# Designing a minibinder for an archaeal OsmC family peroxiredoxin

The site on this archaeal OsmC family peroxiredoxin poses a mixed chemical problem. Its strands carry greasy valine and isoleucine side chains beside charged ones, with polar loops nearby. A binder must cover the greasy parts without stranding polar groups away from water.

Target sequence: MEEMKATAIWVDNVRSVVDNDRGHSVVMDLPTNLGGDDTGATALEFAVMALAGCVATIYELTLKKMRIELKSLKVEVEAEKPEGAKTIEKVTVTATVSSDAPEDRLKRAWELTLQSCPVGVLFEKAGVESSYNLKIA

Starting binder, a 74-residue helical protein: GEAARRRSLERLVAVLRYVVTTVIRNPAADEAAYEGAIRLLEEEARETPNPSHRGIYRMNARQLRERLRRLRRR

Structure prediction before any mutation:
């Protein structure tokens, strides 16, 4: 059983230092128009960032297992939270990859990535409409 | 170890609270107060053994410089 932990420690107003209990910390805040001081990303933005990072990490690992070398990789996520909604309802993920490997191998790795991205699975279980796109540069 | 990680986190929080009290939430804070807080944050960045905490110190120093730059334009 894997346990993942996090501790948020209040600093001031609505700003906290959040640590993974292993020494990796970030600052979380709110924008000024929502009563914060804009000194860190919001918690919901961190969720969007986690999706981008998870897709990137899993793709990088999958490509490595397939012995495919990257020239570049960028993963962009756009999240939609409609007015009145309590949370994100739709995400669109676009990975842009460059490599000397054949396109069909890059696409196969992408398919495997989508099956095993843990944060992507969390979003899907939550009912977030998800679209995943690969662009080969 | 764990004790060193805890000390680093406690110091980070303490330094950020000090910056808030002395500068961000202090309506009397002048340019010298901002410069002093920036110097403190940069010193803490140099001394911390924790890479993520170093990044936070540097980010806060950068944010204070941006805030000071905006005050100077008025």
């Amino acid at each position: 059983m894997e346990e993942m932990k996090a501790t948020a420690i209040w600093v001031d107003n609505v700003r906290s230092v959040v640590d993974n209990d292993r020494g990796h910390s970030v600052v979380m805040d709110l924008p000024t128009n929502l009563g914060g001081d804009d000194t860190g990303a919001t918690a919901l933005e961190f969720a969007v960032m986690a999706l981008a990072g998870c897709v990137a990490t899993i793709y990088e690992l999958t490509l490595k297992k397939m012995r495919i070398e990257l020239k570049s990789l960028k993963v962009e996520v756009e999240a939609e939270k409609p007015e009145g909604a309590k949370t994100i309802e739709k995400v669109t993920v676009t990975a842009t990859v460059s490599s000397d490997a054949p396109e069909d191998r890059l696409k196969r790795a992408w398919e495997l990535t989508l099956q095993s991205c843990p944060v992507g699975v969390l979003f899907e279980k939550a009912g977030v409409e998800s679209s995943y796109n690969l662009k080969i540069a | 170890g764990e004790a060193a990680r805890r000390r680093s986190l406690e110091r980070l929080v303490a330094v950020l609270r000090y910056v808030v009290t002395t500068v961000i939430r202090n309506p009397a804070a002048d340019e010298a107060a901002y410069e002093g807080a920036i110097r403190l944050l940069e010193e803490e960045a140099r001394e911390t053994p924790n890479p993520s905490h170093r990044g936070i110190y540097r980010m806060n120093a950068r944010q204070l410089r941006e805030r000071l730059r905006r005050l100077r334009r008025r």

All structures here are computed, and every effect on binding is a prediction rather than a measurement. Each design adds substitutions to the template, the best binder so far.

## Helix 1 and the target's strands

Can I order L16V/R25W without worrying about losing binding? Both positions lie in binder helix 1. The starting template has no reliable docking position, so their contacts are unknown.

Result: No, binding likely drops. The design also fails to settle on the target, leaving no contacts to explain the decline.

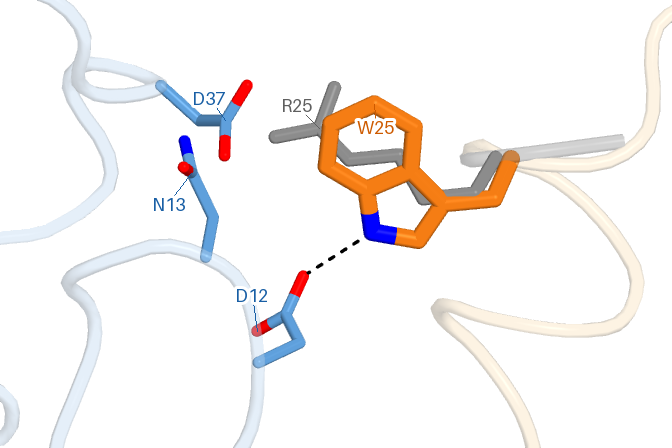
R25W near target Asp12, Asn13 and Asp37, with the old side chain gray, the new one orange and target residues blue. The close-ups each come from a single predicted structure, whose polar contacts are dashed; the text counts only contacts that most of the models share.

In which direction does V13A/R25M push binding? Again, neither helix 1 residue has known partners.

Result: Downward, by prediction. Placement remains uncertain, so the cause is unclear, and the starting sequence stays the template.

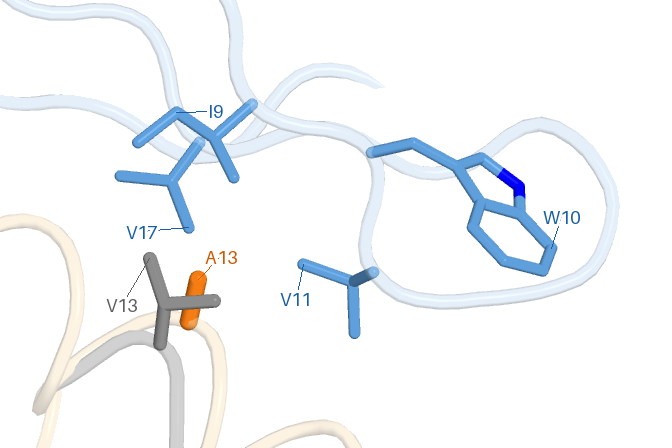
V13A near target Ile9, Trp10, Val11 and Val17.

Is binding preserved in the V20S/E44Q variant? Binder Val20 is in helix 1 and Glu44 in helix 2, both without assignable contacts.

Result: Preserved and greatly improved in the model, making this the template. The binder now docks convincingly. Ser20 packs against and hydrogen-bonds to target Asp12, while Gln44 makes no lasting contact. A hydroxyl plausibly suits that carboxylate better than a methyl does, but neither substitution is tested alone.

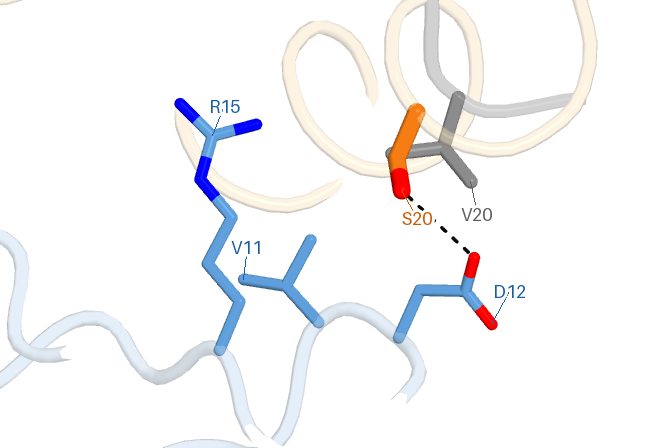
V20S near target Val11, Asp12 and Arg15.

Is L16F/N50L/R67Q a gain-of-affinity combination? Binder Leu16 grazes target Val11, Arg15, Val17 and Val27. Asn50, in a binder loop, and Arg67, in helix 3, hydrogen-bond to the backbone of target Gly23 and Asp37, respectively.

Result: No, predicted affinity falls sharply, and the docking becomes unreliable. Leucine's side chain cannot hydrogen-bond, glutamine has less reach than arginine, and phenylalanine may crowd the strands. Any of these could contribute.

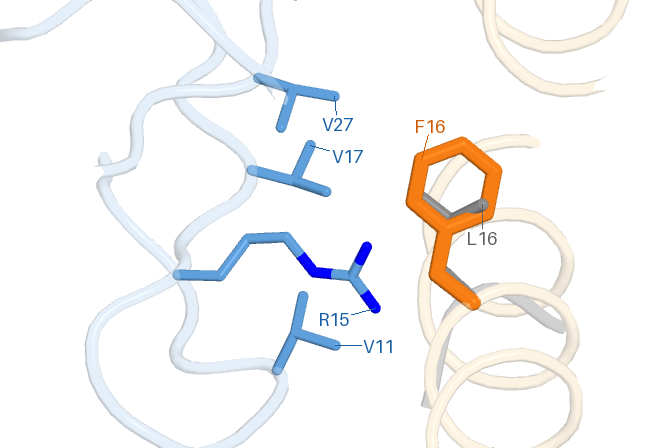
L16F near target Val11, Arg15, Val17 and Val27.

Can I safely order L16K/R25Q? Binder Leu16 lies lightly over the valine patch. Arg25 packs against target Asn13 and Asp37 and forms a salt bridge with the latter.

Result: No, binding is expected to drop steeply. No clear binding mode remains. Glutamine cannot supply the salt bridge, and lysine probably sits poorly among the target's valines and beside its positive Arg15.

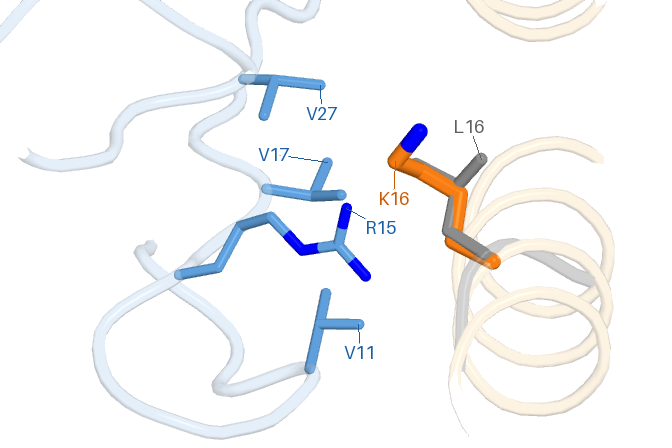
L16K near target Val11, Arg15, Val17 and Val27.

Which way does L9F/V13Y/I56A push binding? In helix 1, binder Leu9 rests on target Ile9 and Asp19, and Val13 on target Ile9 and Val17. In helix 3, Ile56 covers target Ser25, Val26 and Val27.

Result: Far downward in the prediction, with no dependable placement. Two aromatic rings may overfill one patch while alanine leaves the other underpacked.

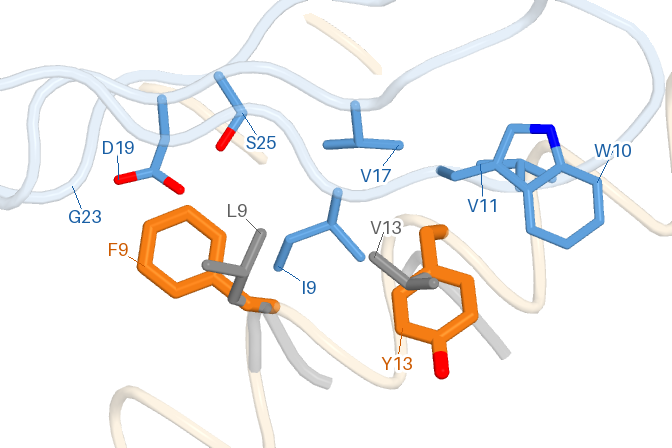
V13Y and L9F near target Ile9, Val17 and Asp19.

## Helix 3 and its partners in helix 1

Is binding preserved in R25H/N50L/I56M? Binder Arg25 pairs with target Asp37, Asn50 bonds to the backbone of target Gly23, and Ile56 lies on target residues 25 to 27.

Result: No, modelled binding is greatly reduced and the docking is lost. Shorter, mostly neutral histidine and nonpolar leucine probably forfeit both polar links, so methionine's own effect is unknown.

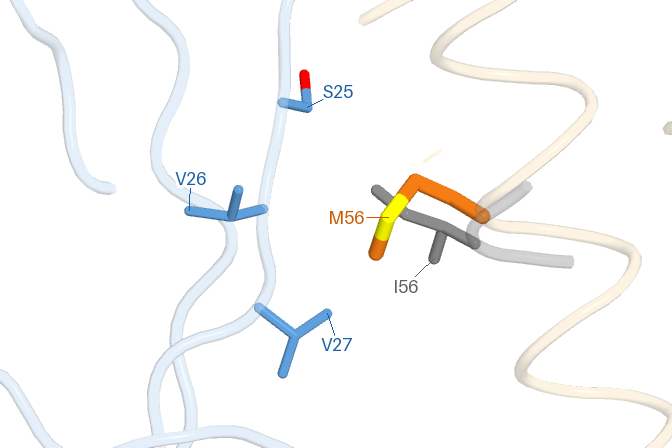
I56M near target Ser25, Val26 and Val27.

Does L16Y/R25G/Q63N gain affinity? Binder Leu16 skims the valines and Arg25 holds its salt bridge. Gln63, in helix 3, packs against target Thr39 and hydrogen-bonds to its backbone.

Result: No, computed affinity drops heavily, and the binder's position is uncertain. Glycine removes the charge and may weaken the helix, tyrosine adds bulk, and asparagine shortens the reach toward target Thr39.

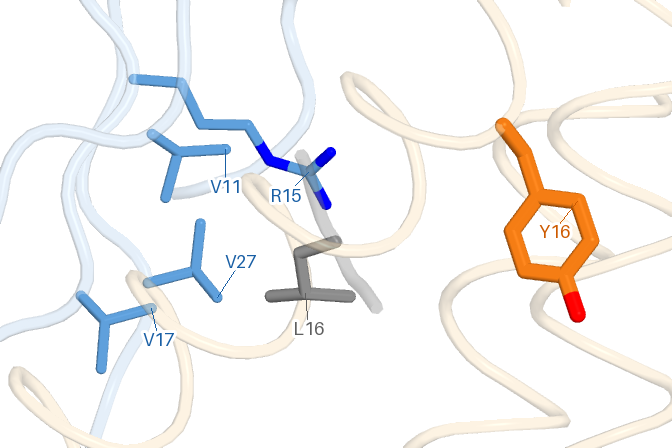
L16Y, laid onto the template's pose, near target Val11, Arg15, Val17 and Val27.

Can I order L16E/T21D/Q63I without risking binding? Binder Leu16 borders the valines, Thr21 in helix 1 brushes target Asp12, and Gln63 bonds to target Thr39.

Result: No, a large loss is predicted, with no settled complex. Glu16 would put charge on a greasy patch, Asp21 may repel target Asp12, and Ile63 has no side-chain group to hydrogen-bond with.

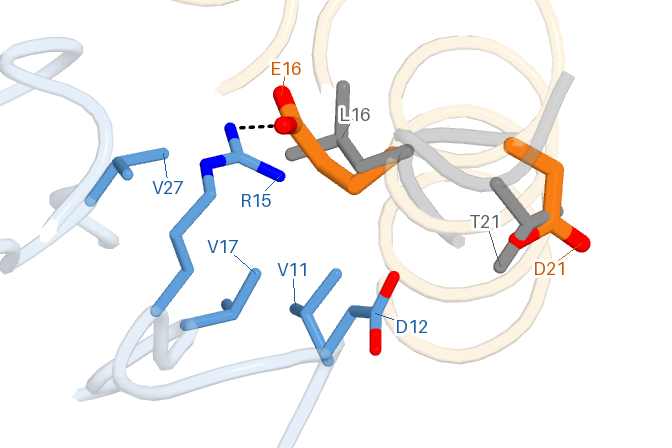
L16E and T21D near target Val11, Asp12, Arg15, Val17 and Val27.

In which direction does N60T/Q63N/R73A move binding? All three lie in binder helix 3. Asn60 just reaches target Arg15, Gln63 holds target Thr39, and Arg73 has no persistent partner.

Result: Downward, the model suggests. The binder still docks, but none of the new residues keeps a regular contact. Asn63 retains the amide yet is one carbon shorter, probably too short for target Thr39, although the other substitutions may share the cost.

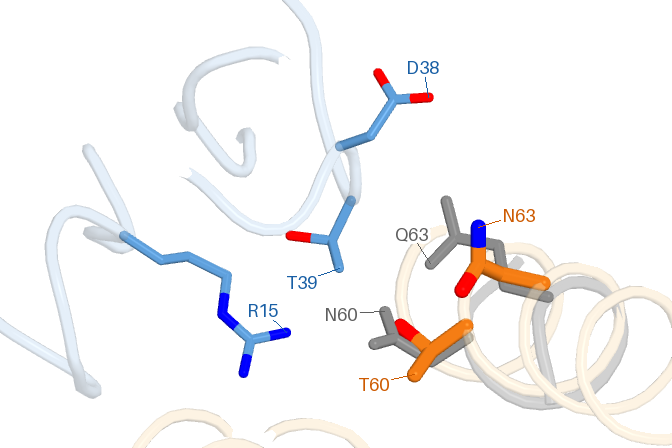
Q63N and N60T near target Arg15, Asp38 and Thr39.

Does binding survive R25N/S52Y/Q63L? Binder Ser52, in helix 3, hydrogen-bonds to the backbone of target Gly23 and Ser25. Arg25 and Gln63 engage target Asp37 and Thr39.

Result: No, predicted binding is much reduced, and no orientation is convincing. Three polar links are threatened at once, and tyrosine likely cannot fit where serine's small hydroxyl nestles against the backbone.

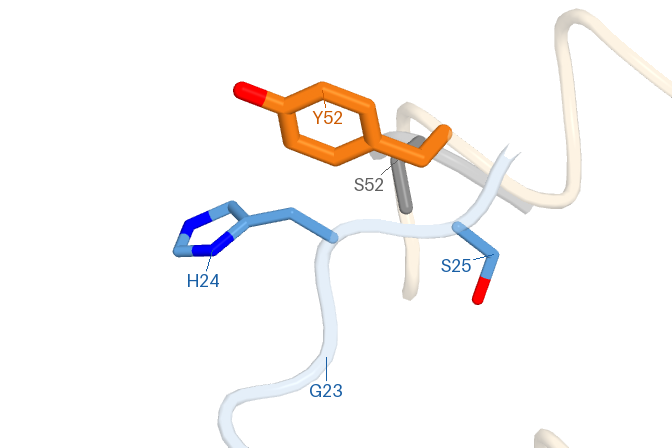
S52Y near target Gly23, His24 and Ser25.

Is I56Q/Q63H a gain-of-affinity pair? Binder Ile56 packs along target residues 25 to 27, and Gln63 against target Thr39.

Result: No, modelled affinity falls a long way, and the docking becomes doubtful. Glutamine is probably too polar for the valines, and histidine's ring may not reproduce the amide's hydrogen bond.

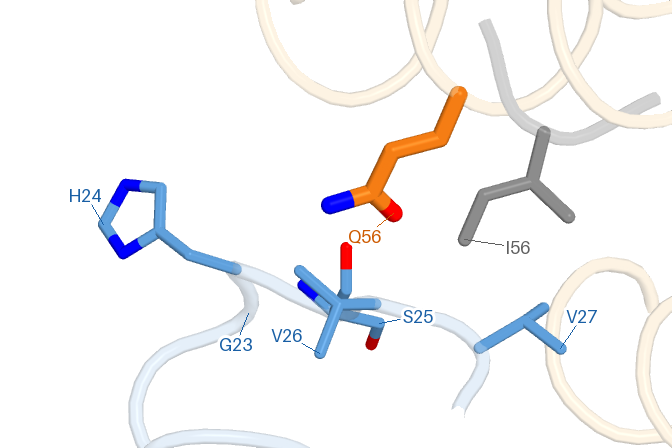
I56Q, laid onto the template's pose, near target Ser25, Val26 and Val27.

## Around target Arg15 and the rim

Can I order S20V/P49R/N60T and keep binding? Binder Ser20 hydrogen-bonds to target Asp12, Pro49 sits in a loop without a partner, and Asn60 grazes target Arg15.

Result: No, binding likely drops, though the binder stays docked. Val20 packs on target Asp12 without the hydrogen bond, while Arg49 and Thr60 make no stable contacts.

Elsewhere, binder Arg17 loses its bond to the backbone of target Val11, Ile24 leaves target Asp37, and Met59 gains packing on target Val27. Binder Arg25 leaves target Asn13 and pairs with target Asp12, uncomfortably near the like charge of target Arg15. Ser20 may therefore help position helix 1, but docking does not require it.

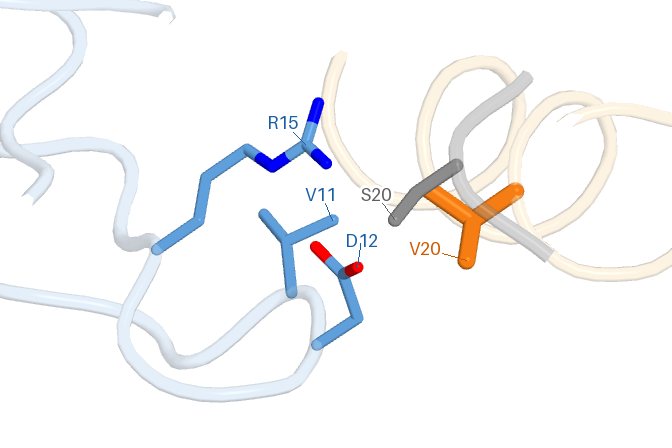
S20V near target Val11, Asp12 and Arg15.

Which way does E2A/G55L/N60E push binding? Binder Glu2 in helix 1 and Gly55 in helix 3 have no regular partners, and Asn60 only brushes target Arg15.

Result: Upward, by prediction, and this becomes the template. Glu60 forms a salt bridge with target Arg15, and binder Thr21 now packs on target Asp12. The charge pair is a plausible cause. Ala2 and Leu55 stay off the target but could contribute, with leucine perhaps steadying the helix.

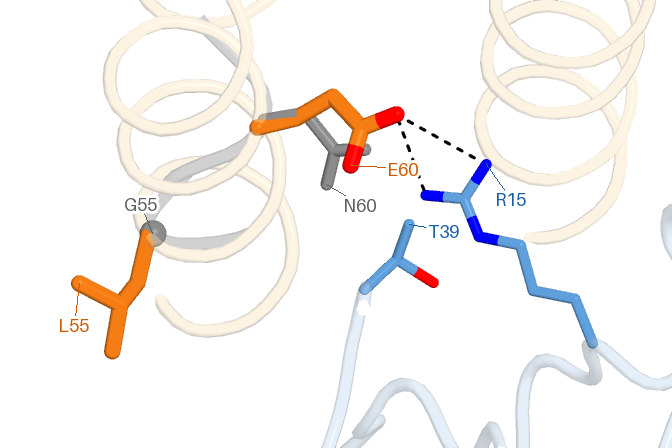
N60E and G55L near target Arg15 and Thr39.

Is binding preserved in E10M/A28N/P49R? Binder Glu10, in helix 1, and loop residues Ala28 and Pro49 all lack lasting target contacts.

Result: Preserved and improved in the model, so all three are carried forward. Met10 lightly touches target Ile9, while Asn28 and Arg49 touch nothing consistently. Methionine may extend the greasy patch, but so faint a contact does not fully explain the gain.

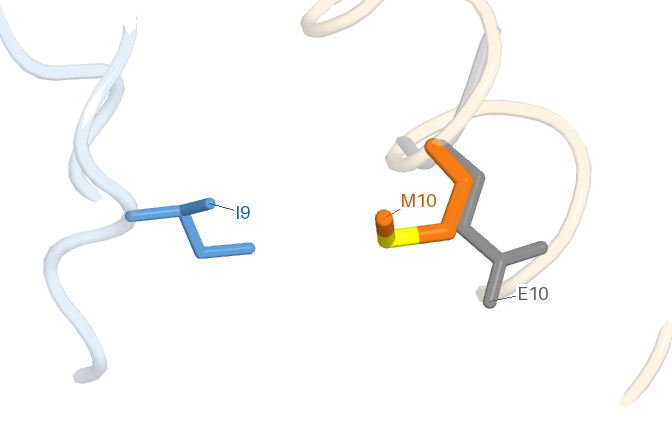
E10M near target Ile9.

Does D30R/M59Q gain affinity? Neither binder Asp30, in a loop, nor Met59, in helix 3, holds a contact with the target.

Result: No, predicted affinity falls sharply and the binder loses its defined placement. Contacts do not explain this, though the charge reversal or the loss of a greasy side chain might disturb the binder's fold.

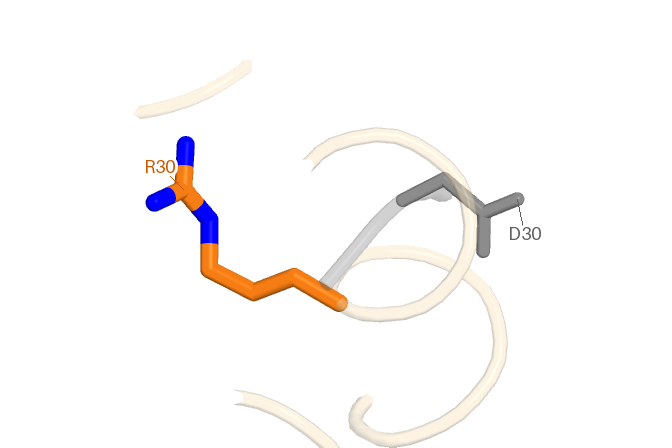
D30R, laid onto the template's pose, with no target residue close enough to draw.

## What this target wants

The best design overall combines V20S/E44Q, E2A/G55L/N60E and E10M/A28N/P49R. It docks confidently and is predicted to bind far better than the start.

Final sequence: GAAARRRSLMRLVAVLRYVSTTVIRNPNADEAAYEGAIRLLEEQARETRNPSHRLIYRMEARQLRERLRRLRRR

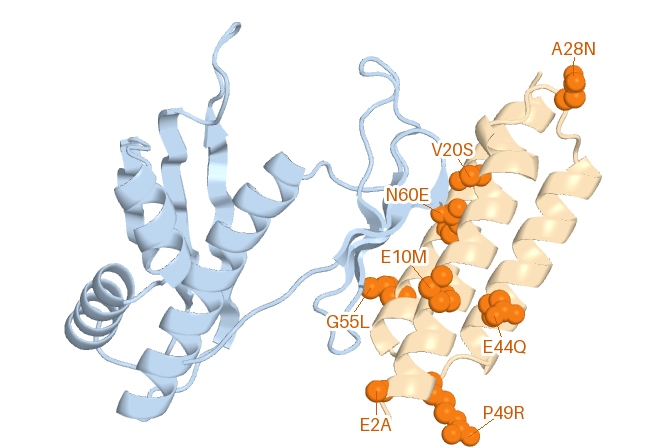
The final complex, with the target pale blue, the binder pale orange and side chains that differ from the start as orange spheres.

Because substitutions always come in groups, single-position preferences remain inferences. The predictions favor aliphatic side chains over the target's strands: binder Leu9, Leu12 and Val13 on the Ile9 and Val17 patch, and Ile56 on target residues 25 to 27. They also favor keeping Leu16, since every design replacing it fares worse.

Around that core, they favor complementary charges, with binder Arg25 facing target Asp37 and Glu60 facing target Arg15. Small polar Ser20 packs on target Asp12 and, in the final model, hydrogen-bonds to target Arg15. Binder Arg17, Asn50, Ser52 and Arg67 bond to the target's backbone, His53 bonds to target Ser25, and the long Gln63 reaches target Thr39.

The predictions disfavor aromatic bulk or charge over the greasy patches, shortened or nonpolar replacements for the polar anchors, and changing Asp30 and Met59 together, even though neither touches the target.